Student: The target is the GTP-binding protein Era from Pseudomonadota: MRLKSEIWVKAYVRRLASAGQQAYVVRHGDDDAGAIYIRINLLDGTSCLFGPAPASLSGAETDRRWVGHFKGEARADMEVDASLEREARTDPDLWIVEVESRNGAHGLEGWLTDA

The starting nanobody is: QVQLQESGGGLVQAGGSLRLSCAASGRIFDSDVMGWYRQAPGKEREFVATILDPEITDYADSVKGRFTISRDNAKNTVYLQMNSLKPEDTAVYYCAAILFGNLGKDHRNDGAPDYWGQGTQVTVSS

This is the structural model for those sequences.
């Protein structure tokens, strides 16, 4: 059984806080299984966006993994906003966590699918 | 390297209470999740409760309202207060730790924990 989305989000935010990084929940999703999107705000008018990796073919529980949207590249904040608005219209249960990070550090390295 | 040691199990009559304790040694952070699982004879290990902090807890439906998980980070200890015990609660209870880097990994139904205790027997007589 995977942990609830709520617990993962709170643990992630707390982990970043202990490293001196500011992060917060912009959108509260479904506590149990809401998809988790992570926005890395570079504080220069651009952001990176990470979303859940595509589910496996199996009907069993899947690992939580993330993939960088836009090939992992930073995009203008307005473009990321529009992308997240489209995702939320399709899936109203999603979470959005925003990390403020001038140097791009985000703590997700061990969670990415294409390492 | 984390070692977990449970205590407080025993025999109790239905309707009674027990408090389990789990002392952790080694490096556990307040961003890591602690939890309790149980395994009844002939059954698979099942989730009971997890805690990140007092405001962020989760419980199996079968124990919600009767069991309370709590955590004392200063003592590096997690607790399970079990009230209104039923014979169906009879099991070996395992303390578990889920480190942040593995919170999303999917193994079998209890594949998330990185570390397990040795277990403590709880027997509820009718």
């Amino acid at each position: 059984m995977r942990l609830k989305s709520e617990i993962w989000v709170k643990a992630y935010v707390r982990r970043l806080a202990s490293a001196g990084q500011q992060a917060y929940v912009v959108r509260h999703g479904d506590d149990d299984a809401g998809a988790i999107y992570i926005r890395i705000n570079l504080l220069d008018g651009t952001s990176c966006l990470f979303g859940p990796a595509p589910a496996s073919l199996s009907g069993a529980e899947t690992d939580r993994r993330w993939v960088g949207h836009f090939k992992g590249e930073a995009r203008a904040d307005m473009e990321v906003d529009a992308s997240l608005e489209r995702e939320a219209r399709t899936d109203p249960d999603l979470w959005i966590v925003e990390v403020e990070s001038r140097n791009g550090a985000h703590g997700l390295e061990g969670w990415l699918t294409d390492a | 390297q984390v070692q977990l040691q449970e205590s407080g199990g025993g025999l109790v009559q239905a309707g009674g209470s027990l408090r389990l304790s789990c002392a952790a040694s080694g490096r556990i952070f307040d961003s890591d999740v602690m939890g309790w699982y149980r395994q009844a004879p002939g059954k698979e290990r099942e989730f009971v409760a997890t805690i990140l902090d007092p405001e962020i807890t989760d419980y199996a439906d079968s124990v919600k309202g009767r069991f309370t998980i709590s955590r004392d980070n200063a003592k590096n200890t997690v607790y399970l207060q079990m009230n209104s015990l039923k014979p169906e609660d009879t099991a070996v209870y395992y303390c578990a730790a889920i480190l942040f880097g593995n919170l999303g990994k999917d193994h079998r139904n209890d594949g998330a924990p990185d570390y397990w205790g040795q277990g403590t027997q709880v027997t509820v007589s009718s």

Tutor: Every structure and binding outcome here is computed, and none is measured.

Student: How would V33W/D110I change the binder's engagement with the target?

Tutor: It weakens predicted engagement, so the starting design stays. The changes lie in CDR1 and CDR3, but neither design has a reliable pose, so contacts cannot explain the drop.

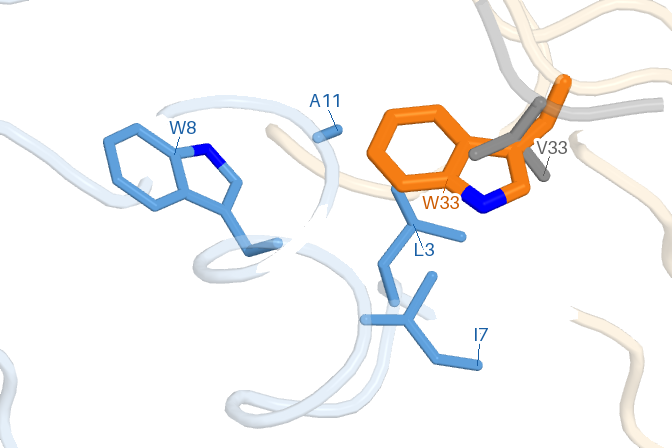
V33W near target L3, I7, W8 and A11, with the old side chain gray, the new one orange and target residues blue. The close-ups each come from a single predicted structure, whose polar contacts are dashed; only those that persist from model to model count as bonds in the text.

Student: Is the D30S variant worth pursuing for binding?

Tutor: Not for binding, which is predicted to be about the same. With or without this CDR1 charge, the binder's placement is uncertain. D30 stays.

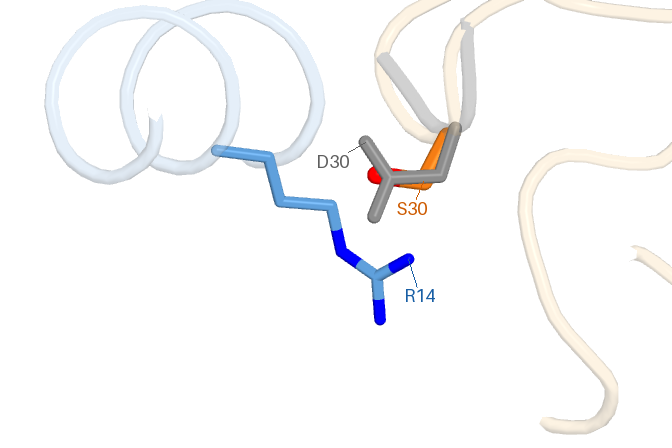
D30S beside target R14.

Student: After L52F, does the binder bind more or less avidly?

Tutor: Apparently neither; modelled binding looks unchanged. An aromatic ring at this CDR2 position still yields no dependable pose, and leucine stays.

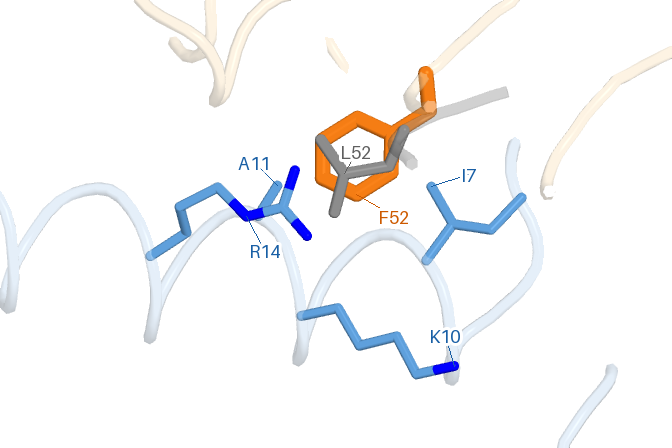
L52F with target I7, K10, A11 and R14.

Student: Is T50L positive, negative or null for affinity?

Tutor: Positive, the predictions say, making this the best design so far. The binder now has a credible pose, with L50 in CDR2 grazing target L3. Swapping a polar hydroxyl for hydrocarbon may suit that nonpolar neighbor, though so light a contact hardly explains the whole gain.

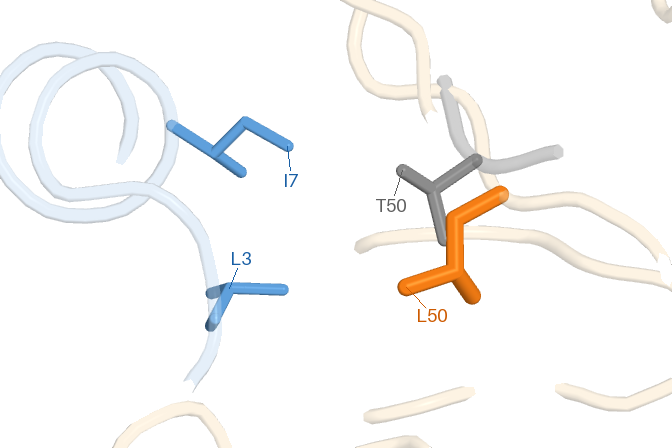
T50L near target L3 and I7.

Student: What does F100V/H107Y do to engagement?

Tutor: It greatly weakens predicted engagement, and both CDR3 changes are dropped. Beforehand, binder F100 lies against target W8, A11, Y12, R15 and W111, and binder H107 against target M1 and L3. Afterward, the pose is uncertain. This pair alone cannot tell us which change is responsible.

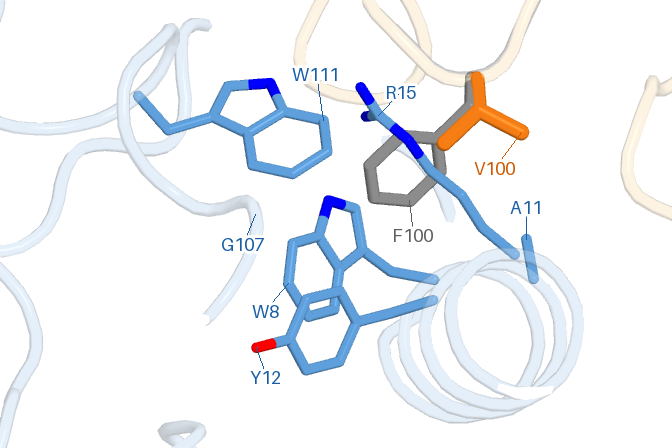
F100V among target W8, A11, Y12, R15 and W111.

Student: Is S31D worth pursuing?

Tutor: No, it is predicted to bind worse, so serine stays. S31 in CDR1 rests against target A11, R14 and R15, whereas the variant has no reliable placement. Aspartate might seem a natural partner for arginines, but perhaps the spot is too snug for a larger, strongly hydrated group.

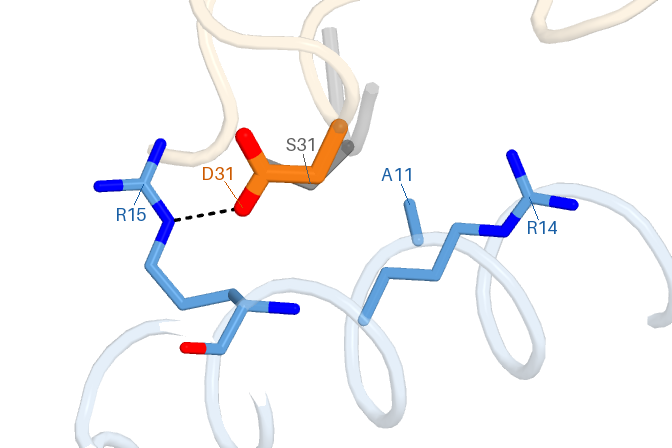
S31D with target A11, R14 and R15.

Student: With F100V alone, is binding more or less avid?

Tutor: Less avid, the predictions suggest, so F100 stays. The pose again becomes uncertain, probably because valine cannot span the patch around target W8, Y12 and W111 as a phenyl ring does. The drop is smaller than with F100V/H107Y, suggesting that tyrosine adds harm in that pair.

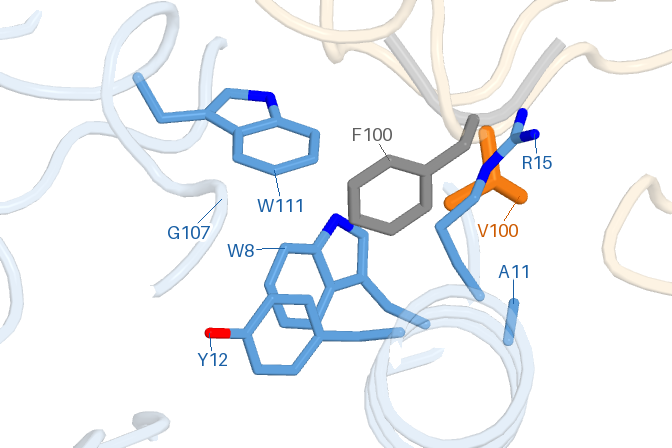
F100V with target W8, A11, Y12, R15 and W111.

Student: How would you rate G101N for affinity?

Tutor: Null, most likely, going by the predictions. Glycine and asparagine at this CDR3 position both just brush target W111, so the added amide seems to find little to do. Glycine stays.

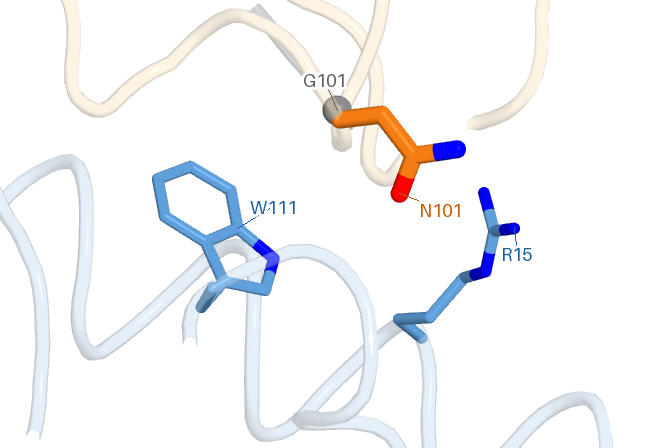
G101N near target R15 and W111.

Student: How would L52W change engagement?

Tutor: It sharply weakens modelled engagement and is dropped. Binder L52 fits against I7, K10, A11 and R14 on a target helix. With tryptophan no trustworthy pose remains, plausibly because its double ring crowds that helix.

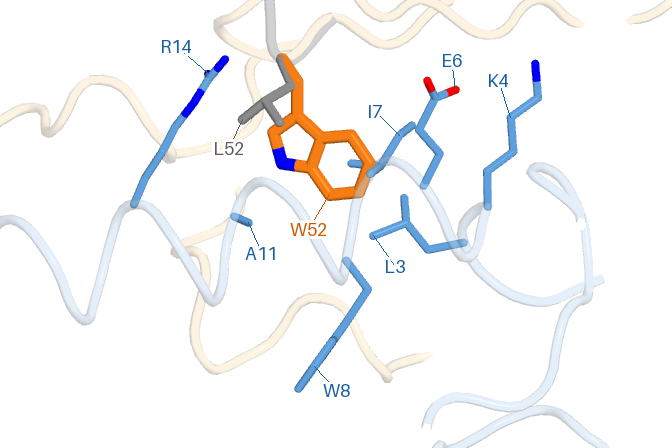
L52W laid onto the earlier design's pose, with target residues including I7, W8, A11 and R14.

Student: Is H107I worth pursuing for binding?

Tutor: Yes, it is predicted to bind better and joins T50L in the best design so far. Like histidine, isoleucine contacts target M1 and L3, but its backbone also hydrogen-bonds to that of M1. Binder framework residue F47 now meets target M1 too. A branched, nonpolar side chain may let the start of the target chain settle closer.

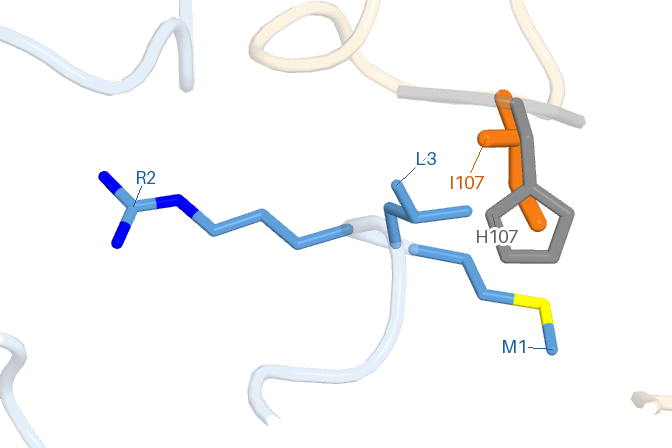
H107I with target M1, R2 and L3.

Student: After I107W, does the binder hold on more or less avidly?

Tutor: Less avidly, as modelled, so isoleucine stays. Tryptophan touches target M1, R2 and L3 and hydrogen-bonds to the R2 backbone. However, target M1 loses both the backbone bond and its contact with binder F47. That close fit seems to matter more than extra reach.

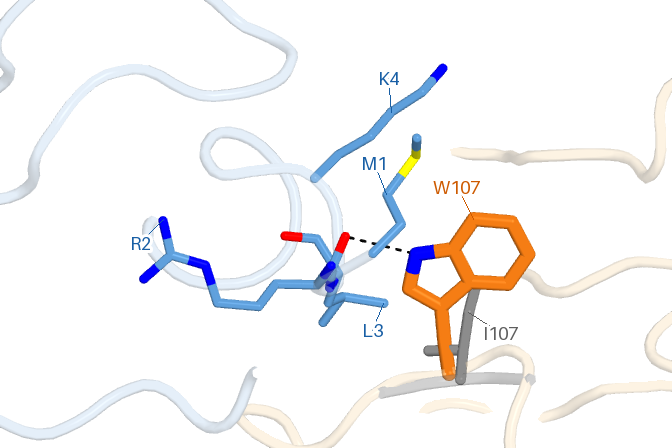
I107W with target M1, R2, L3 and K4.

Student: Rate Y59W as positive, negative or null.

Tutor: Most likely null for predicted affinity, and tyrosine stays. Y59 in CDR2 only skims target M1, and tryptophan makes no lasting target contact. The salt bridge from binder D58 to target K4 also disappears, at no evident cost.

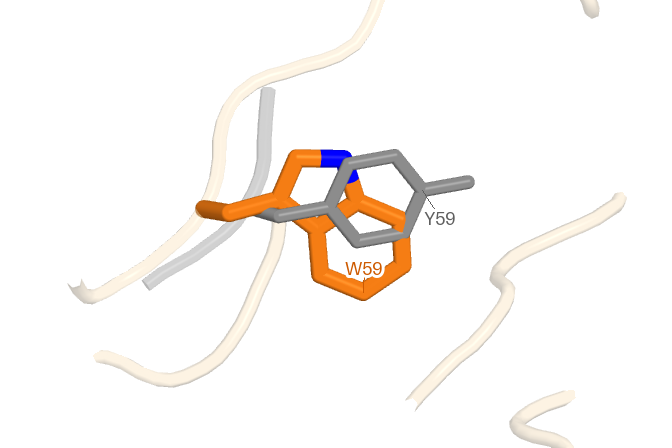
Y59W, with no target residue close enough to draw.

Student: How would I56S/R108G change engagement?

Tutor: It greatly strengthens predicted engagement, and both changes enter the best design so far. In CDR2, I56 lies against target E6 and I7; serine keeps the I7 contact and hydrogen-bonds to target K10. In CDR3, R108 leans on target M1, which glycine scarcely reaches. Binder I107 gains contact with target R2, while binder D106 stops packing against target M1. Serine may suit its charged surroundings, and losing arginine may ease crowding or repulsion near target R2, but neither change appears alone, so the credit cannot be divided.

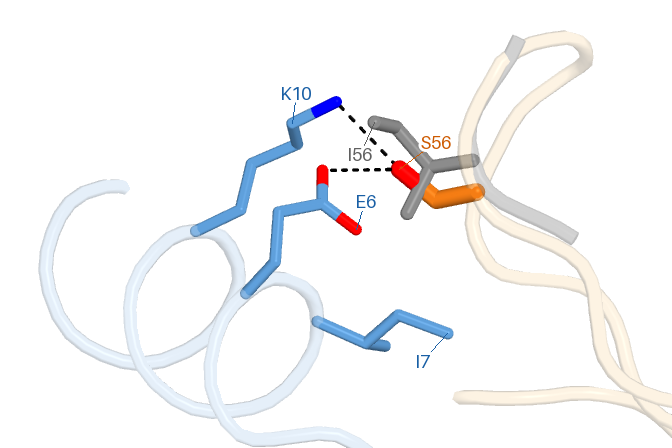
I56S with target E6, I7 and K10.

Student: Is L52W/L103F worth pursuing?

Tutor: No, it is expected to bind worse, so both leucines stay. Binder W52 adds target R14 to leucine's contacts with I7, K10 and A11. In CDR3, F103 reaches beyond target L3 to W8 and A11. Binder T57 gains a backbone hydrogen bond to target K4, and binder F100 gains contact with target W8. Yet binder D58 loses its salt bridge to target K4, and binder D106 its backbone bond to target D63. The larger rings may shift the binder, adding contact at the expense of fit.

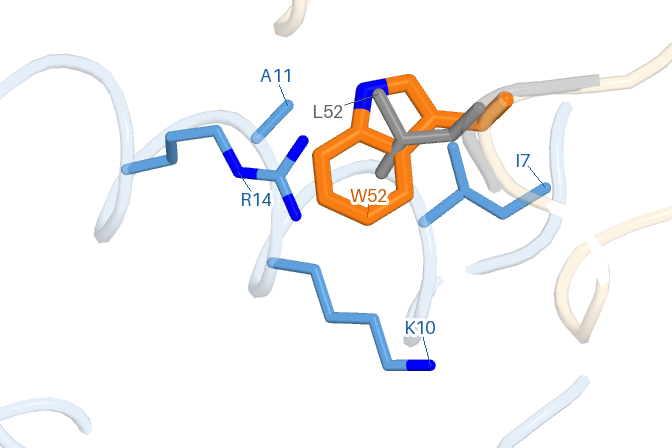
L52W with target I7, K10, A11 and R14.

Student: After L50V/G101F, is binding more or less avid?

Tutor: Apparently neither; computed binding is about the same, and neither change is kept. Valine only grazes target L3, against which binder L50 now sits. Binder F101 keeps the backbone bond to target W111 and adds contact with target R15. Binder T57 gains a backbone bond to target K4, and binder D106 settles against target M1. Gains and losses may cancel, or each may be small.

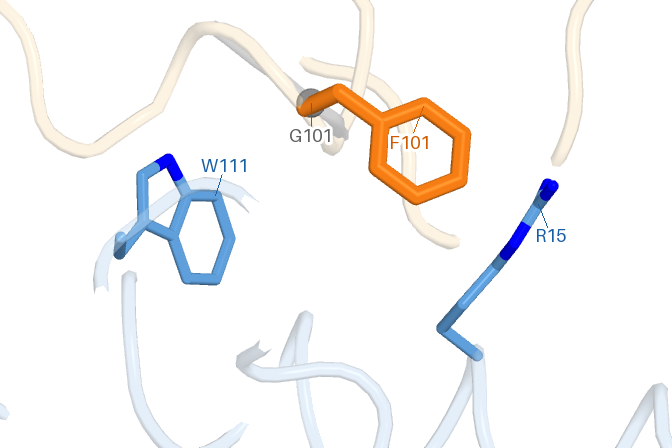
G101F beside target R15 and W111.

Student: Which design ranks highest overall?

Tutor: The one carrying T50L/I56S/H107I/R108G, which has a confidently modelled interface and is predicted to bind far better than the start: QVQLQESGGGLVQAGGSLRLSCAASGRIFDSDVMGWYRQAPGKEREFVALILDPESTDYADSVKGRFTISRDNAKNTVYLQMNSLKPEDTAVYYCAAILFGNLGKDIGNDGAPDYWGQGTQVTVSS

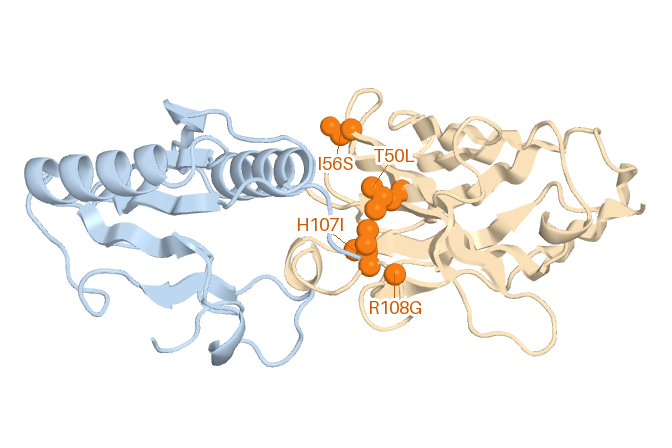
The whole final complex, with the target pale blue, the binder pale orange and side chains that differ from the start as orange spheres.

Student: What does this target want from a binder?

Tutor: The predictions favor nonpolar side chains around target M1 and L3, supplied by binder F47, L50, L103 and I107, the last also bonding to M1 through its backbone. Along the target helix, they favor a small serine at binder position 31, leucine at 52 and an aromatic ring at 100, which also reaches target W111. Binder S56 and G108 are favored as a pair, while position 101 appears tolerant.

Polar contacts complete the modelled interface, although no design isolates their value. Binder D53 forms salt bridges with target K10 and R14, and binder D58 with target K4. Binder G104 and D106 hydrogen-bond to the target loop from T62 to R64.

In the binder, the predictions argue against shrinking F100 to valine, putting aspartate at 31, or placing tryptophan at 52 or 107. A bigger side chain can touch more of this target and still lower predicted affinity.